# Mutations at the interface of a nanobody and a DUF4176 protein

The target was a DUF4176 domain-containing protein from Eubacteriales.

Target sequence: MVAIKELLPIGSVILLERAVKPLMIYGVRQTNESDGKEYDYIGVLYPEGNVGANAQFLFQHEDIREVIFRGYEDESRAAFLERLEEFYDKKE

Starting nanobody binder, numbered sequentially rather than by an antibody scheme: EVQLVESGGGLVQPGGSLRLSCAASGFTFSDYHMSWVRQAPGKGLEWVSYILSNGDPINYADSVKGRFTISRDNSKNTLYLQMNSLRAEDTASYYCARVDSITGLADVWGQGTLVTVSS

Computed backbone of the complex, before any changes:
């Protein structure tokens, strides 16, 4: 799990280790109910997007080989990261 | 042992057709998405097509749309690529890759089958 400040913005397009088909990140810090594991990101195939539940992927920051495009960042995102960091600091 | 073995490559004239197969063993084939990837001589890897575990194709590279068709037979543990209207630029080694349905990692690759399109 990567630090909150190190998370890529949603809308980032990346390649995973050993992959040639890019993913686009559309969420962060997602828990997979079936294995109970928390993942840094949830993504979809680029450029197709969300074509169904069977094509949504949960992965960790460490499995990213390349950031093709870093998503949009502004003050509202910065505020969101601060709130997210406070949430995890208080989660005990 | 988890294995993917591609076959069906060879020499073909422009405008011809080939059907590639990828035989899977050592895992539950129907639990995984699959992809075809190719590498032209001296070039990098190019994604060709992607198919879900249930057999629904997702998409194709623009360079092959309308000419190539991905399919799978989960009862035979086999992935296919039907290649029609072949062109010289389709000359490449073709690899099948297993894609983890949770993480999206392409975690197992075959050794490839060579397709040469030449007069």
């Amino acid at each position: 799990m990567v630090a909150i400040k190190e998370l890529l913005p949603i809308g980032s397009v990346i390649l995973l280790e050993r992959a040639v088909k890019p993913l686009m990140i559309y969420g962060v810090r997602q828990t997979n109910e079936s294995d109970g594991k928390e993942y840094d990101y949830i993504g979809v195939l680029y450029p197709e997007g969300n074509v169904g539940a069977n094509a949504q992927f949960l992965f960790q920051h460490e499995d990213i080989r390349e950031v093709i495009f870093r998503g949009y960042e502004d003050e509202s995102r910065a505020a969101f990261l601060e709130r997210l960091e406070e949430f995890y600091d208080k989660k005990e | 042992e988890v294995q993917l073995v591609e076959s069906g490559g060879g020499l073909v004239q422009p405008g011809g057709s080939l059907r590639l197969s990828c035989a899977a063993s050592g895992f539950t084939f129907s639990d995984y998405h699959m992809s075809w990837v190719r590498q032209a001589p001296g070039k990098g890897l190019e994604w060709v097509s992607y198919i879900l575990s249930n057999g629904d194709p997702i998409n194709y590279a623009d360079s092959v749309k309308g000419r190539f068709t991905i399919s799978r037979d989960n009862s035979k543990n086999t992935l296919y690529l039907q290649m029609n209207s072949l062109r010289a630029e389709d000359t490449a080694s073709y690899y099948c890759a297993r894609v983890d349905s949770i993480t999206g990692l392409a975690d197992v690759w075959g050794q490839g089958t060579l397709v040469t399109v030449s007069s």

All structures and outcomes were computational predictions, untested by experiment.

## CDR3 against the target's strands and loop

The first mutant combined I102T and A106F in CDR3. I102 formed a backbone-to-backbone hydrogen bond with target L58, while A106 only grazed target E17 and R18. With both mutations, predicted affinity climbed, and this mutant became the parent sequence. T102 kept the bond, and F106 lay against target loop residues A19, V20 and K21. The ring plausibly covered surface beyond alanine's reach, although neither mutation was tested alone.

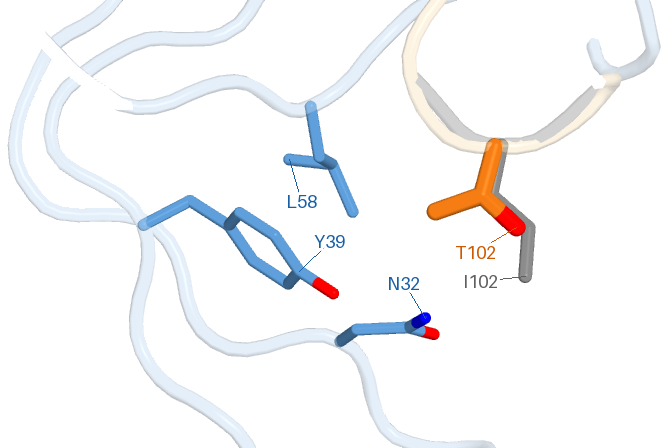
I102T beside target N32, Y39 and L58, with the old side chain gray, the new one orange and target residues blue. Only one of the repeated predictions is pictured each time, with dashes for its possible hydrogen bonds; the text goes by what most predictions agree on, which may be fewer bonds.

T102P and L105F changed the threonine bonded to target L58 and a leucine resting on target L16. The pair was classified as affinity-reducing in the prediction. The model retained the L58 bond, placed F105 against target L16, R18 and D63, and added a backbone bond from F106 to target R18. These contacts did not explain the loss; proline or the larger ring may have strained CDR3.

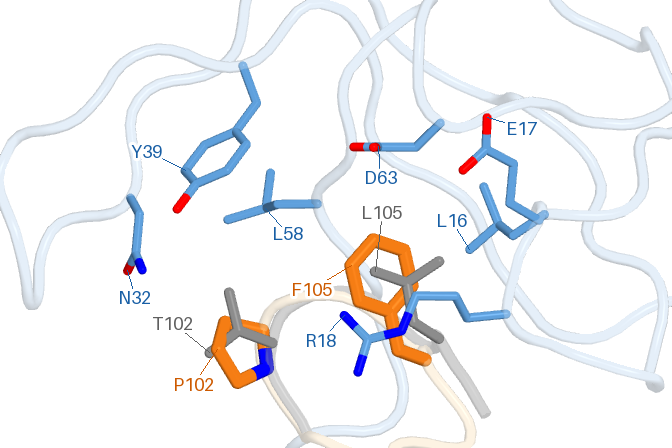
T102P and L105F with target L16, E17, R18, N32, Y39, L58 and D63.

T103G removed a side chain that lightly touched target L16, F57, L58 and F59. Given this mutation, the binder was expected to bind far worse. It could not be placed reliably on the target, perhaps because glycine loosened the backbone next to the L58 bond.

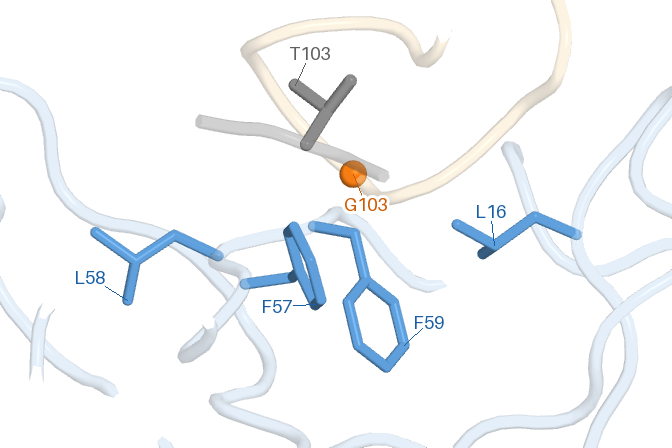
T103G laid onto the pose of the parent sequence, with target L16, F57, L58 and F59.

T102W put a large aromatic residue at the position bonded to target L58. Predicted affinity fell sharply, and no dependable binding geometry emerged. Backbone pairing holds two chains close together, which probably left too little room for tryptophan.

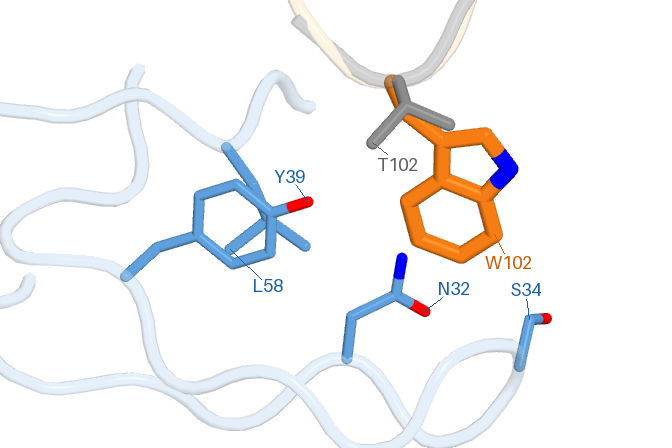
T102W with target N32, S34, Y39 and L58.

L105P and F106Y altered the residues lying on target L16 and on target A19, V20 and K21, respectively. The prediction classed this mutant as strongly affinity-reducing, and its placement was uncertain. Proline may have distorted CDR3, or the tyrosine hydroxyl may have been poorly accommodated; the effects could not be separated.

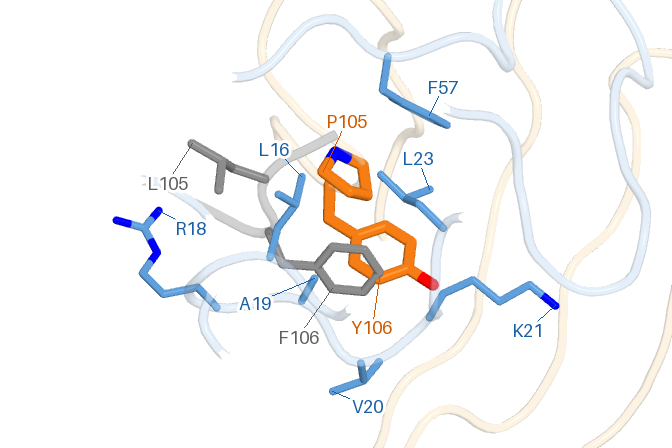
L105P and F106Y with target L16, R18, A19, V20, K21, L23 and F57.

T102S removed a methyl group from the residue paired with target L58. With serine there, the binder was predicted to bind much more weakly, and the model gave no trustworthy complex. Since the hydroxyl remained, threonine's branching or modest nonpolar bulk probably mattered, features the original isoleucine also supplied.

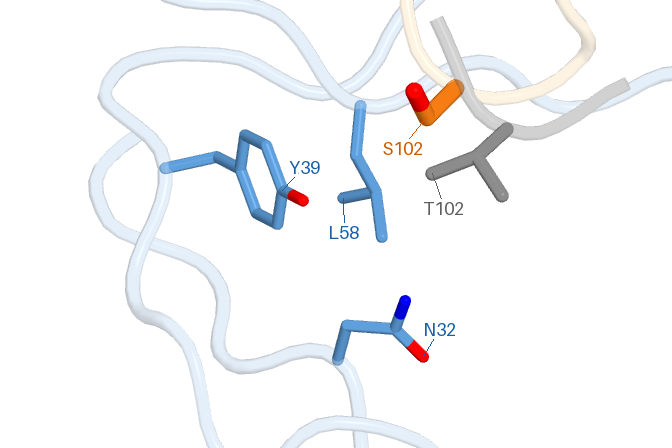
T102S laid onto the pose of the parent sequence, with target N32, Y39 and L58.

## CDR1 and CDR2 contacts

H33F replaced a CDR1 histidine that hydrogen-bonded to the backbone of target N54 and leaned on target F57. Modelled affinity dropped. F33 touched both residues but made no hydrogen bond. Elsewhere, binder Y50 gained contact with target F57, and binder I58 lost contact with target E48. Nonpolar packing apparently could not replace the polar bond.

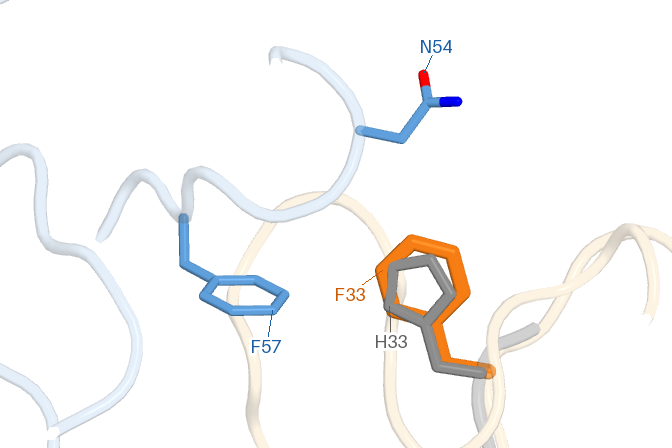
H33F with target N54 and F57.

H33S put a small polar residue at the same site beside target N54 and F57. Its computed classification was strongly affinity-reducing, with no well-defined complex. Serine was probably too short either to reach the N54 backbone or to cover F57.

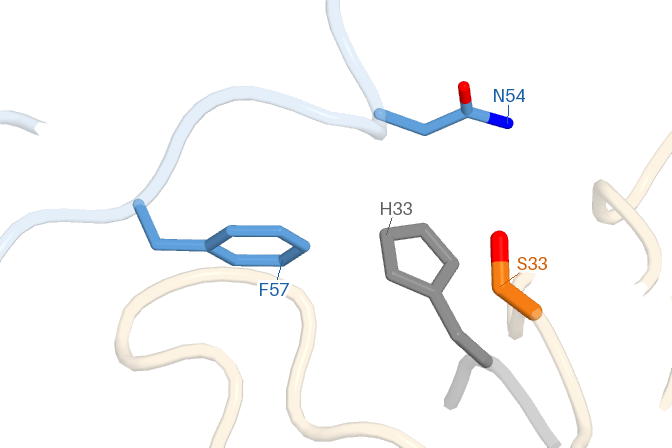
H33S with target N54 and F57.

I58M changed a CDR2 residue nestled against target L45, E48 and V51. The resulting binder was expected to bind far worse, and its contacts could not be assigned. Flexible, unbranched methionine may have fitted this patch less well than a compact, branched side chain.

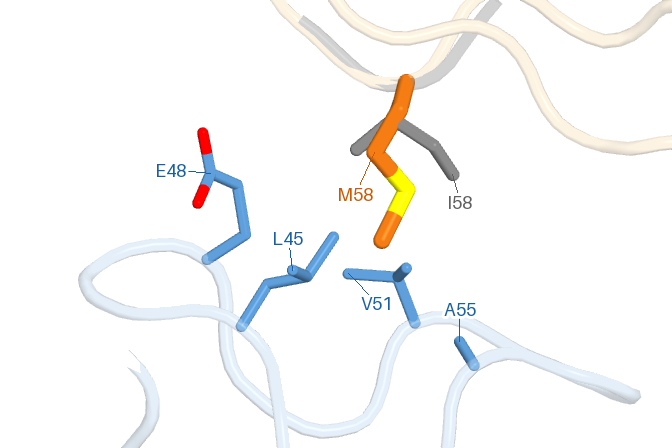
I58M with target L45, E48, V51 and A55.

## CDR3 and its surroundings

F106R exchanged the ring covering target A19, V20 and K21 for a positively charged side chain. Predicted affinity dropped steeply, and the binder found no convincing position. Arginine likely matched this largely nonpolar surface poorly and may have been repelled by target R18 and K21.

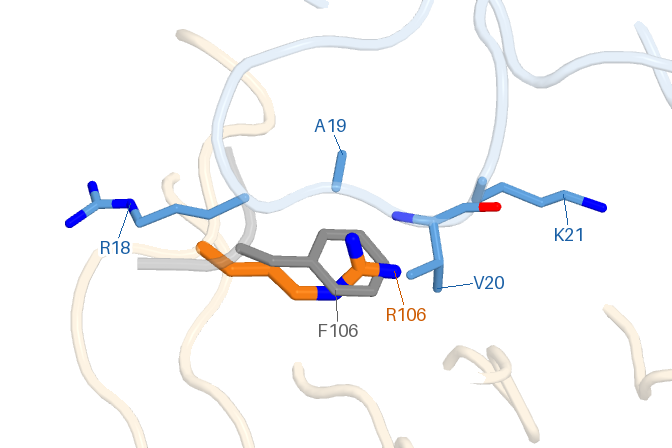
F106R with target R18, A19, V20 and K21.

V99I enlarged a residue at the base of CDR3 that had no consistent target contact. The mutant was classified as affinity-enhancing in the prediction and became the parent sequence. I99 also lacked a consistent contact, leaving the gain unexplained, although its extra carbon may have helped support CDR3.

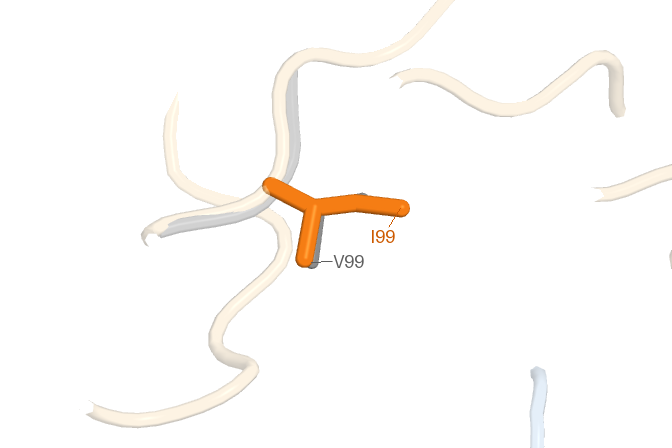
V99I, with no target residue close enough to be drawn.

S101M and T102V changed a serine that brushed target Q56 and F57 and the threonine bonded to target L58. Given both, the binder was predicted to bind worse. M101 reached target N54, and V102 kept the backbone bond. Binder F106 gained a backbone bond to target R18, while binder W109 lost its contact with that arginine. Either methionine's bulk or the missing threonine hydroxyl could have been responsible.

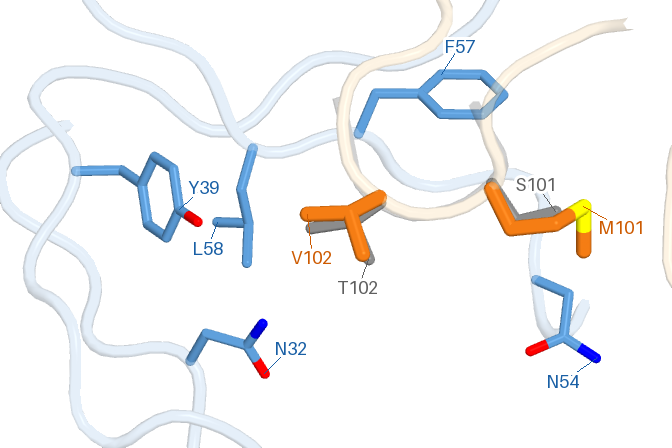
S101M and T102V with target N32, Y39, N54, F57 and L58.

L52R, at a CDR2 position that skimmed target N54 and A55, was paired with F106L, at the position covering target A19, V20 and K21. Computed affinity fell substantially, and the binding arrangement was unresolved. The added charge and bulk, the loss of the ring, or both may have contributed.

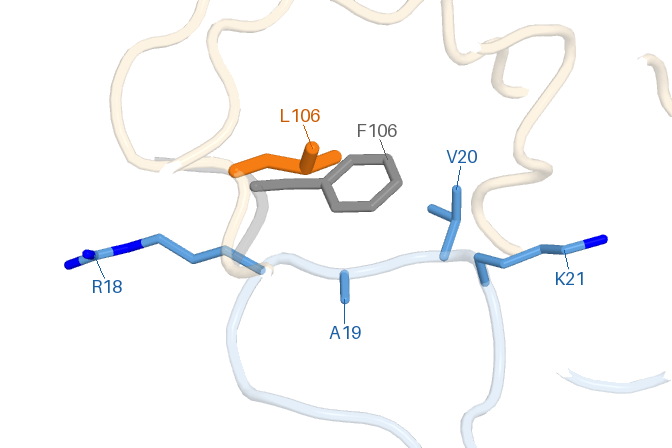
F106L with target R18, A19, V20 and K21.

D100T replaced an aspartate in only marginal contact with target F57. The predicted effect was strongly affinity-reducing, and no reliable complex was obtained. So slight a contact did not account for this; the aspartate may instead have helped shape CDR3.

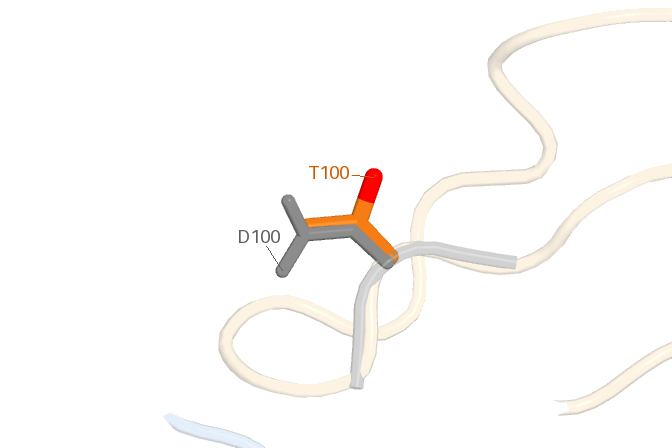
D100T, with no target residue near enough to be shown.

L105D substituted a negative charge for the leucine resting on target L16. With this mutation, the binder was expected to bind far better, and it became the parent sequence. D105 lay against target L16 and R18 and hydrogen-bonded to the backbone of target E17, R18 and A19. Its carboxylate probably gathered the loop's consecutive NH groups, which leucine, phenylalanine and proline side chains cannot do. Binder H33 and T102 also gained packing against target N54 and Y39, respectively, while binder W109 lost contact with target R18.

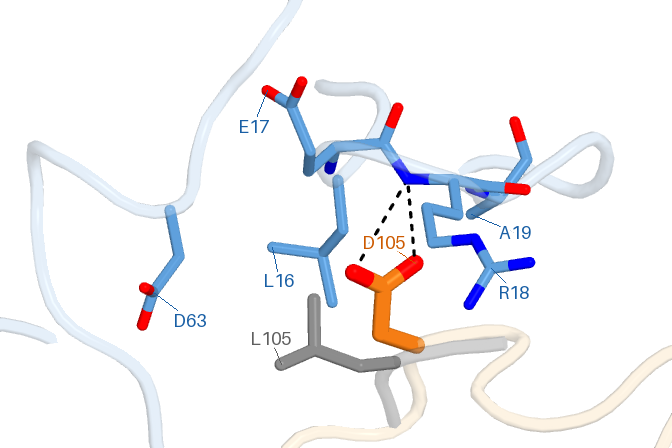
L105D with target L16, E17, R18, A19 and D63.

## Contacts across the three CDRs

I58L moved the branch point of the binder side chain touching target L45, E48 and V51. Predicted affinity was essentially preserved, and the parent sequence was retained. The leucine contacted E48 and V51 but no longer L45, while binder I99 reached target F57. Branched hydrophobic residues seemed to suit this site, although methionine had been tested in an earlier parent sequence.

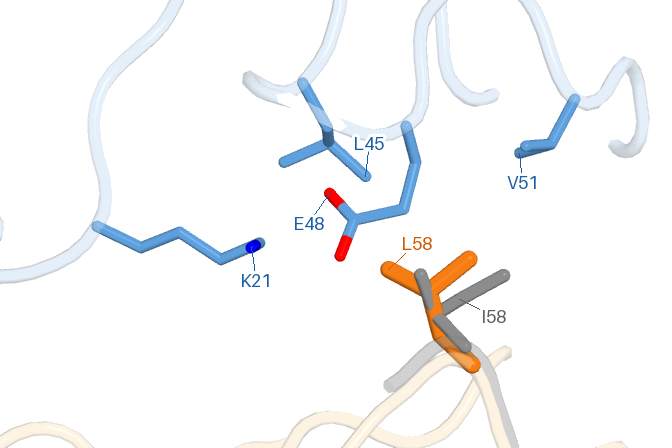
I58L with target K21, L45, E48 and V51.

H33N replaced the histidine that bonded to the target N54 backbone and lay against target N54 and F57. The mutant was computed to be roughly affinity-neutral and was not carried forward. N33 kept the bond but lost the packing; binder S53 added a hydrogen bond to N54, and binder I99 contacted F57. Taken with the phenylalanine and serine mutants, this suggested that the hydrogen bond mattered more than a ring.

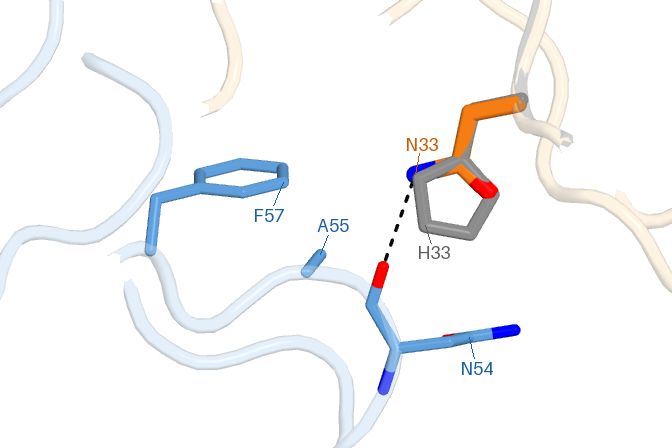
H33N with target N54, A55 and F57.

D107E lengthened a residue whose backbone hydrogen-bonded to target R18. The binder was expected to bind about as well as before, and the parent sequence stood. E107 kept the bond, which presumably depended little on side-chain length.

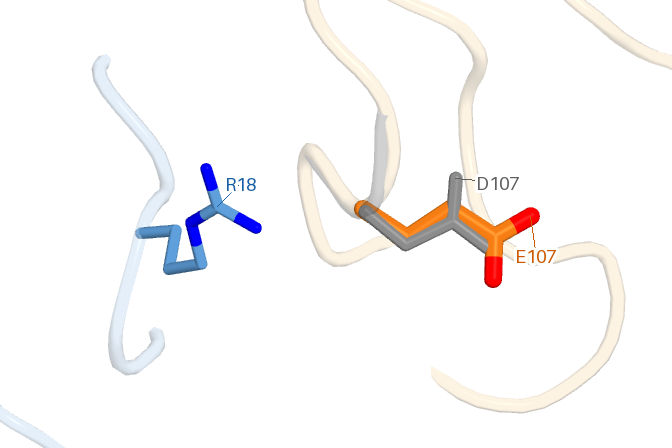
D107E with target R18.

## The interface as a whole

The best design carried V99I, I102T, L105D and A106F. Its interface was modelled with confidence, and it was predicted to bind far better than the starting nanobody.

Final sequence: EVQLVESGGGLVQPGGSLRLSCAASGFTFSDYHMSWVRQAPGKGLEWVSYILSNGDPINYADSVKGRFTISRDNSKNTLYLQMNSLRAEDTASYYCARIDSTTGDFDVWGQGTLVTVSS

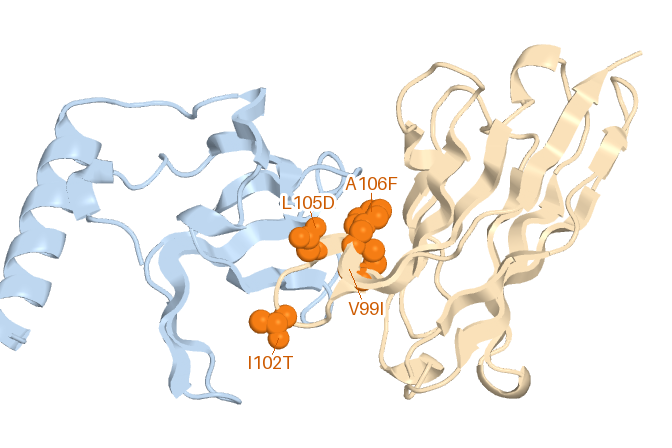
The final complex, with the target pale blue, the binder pale orange and side chains that differ from the start as orange spheres.

The predictions favored a binder that hydrogen-bonded to the target's backbone and covered the nonpolar surface beside it. In CDR3, this meant aspartate at 105 for the target loop from E17 to A19, phenylalanine at 106 over target A19 to K21, and threonine at 102 paired with target L58. Isoleucine was preferred at 99, and D100 and T103 were worth keeping. Binder position 33 called for a polar group able to reach the target N54 backbone, such as histidine or asparagine, and binder position 58 for isoleucine or leucine. Either acidic residue served at 107.

Unmutated positions also supported the modelled interface: binder V37, L45, W47 and W109 surrounded target V20, binder Y50 touched target K21 and L45, and binder N59 bonded to target E48. Among single mutations in the binder, the predictions disfavored phenylalanine or serine at 33, methionine at 58, threonine at 100, tryptophan or serine at 102, glycine at 103 and arginine at 106.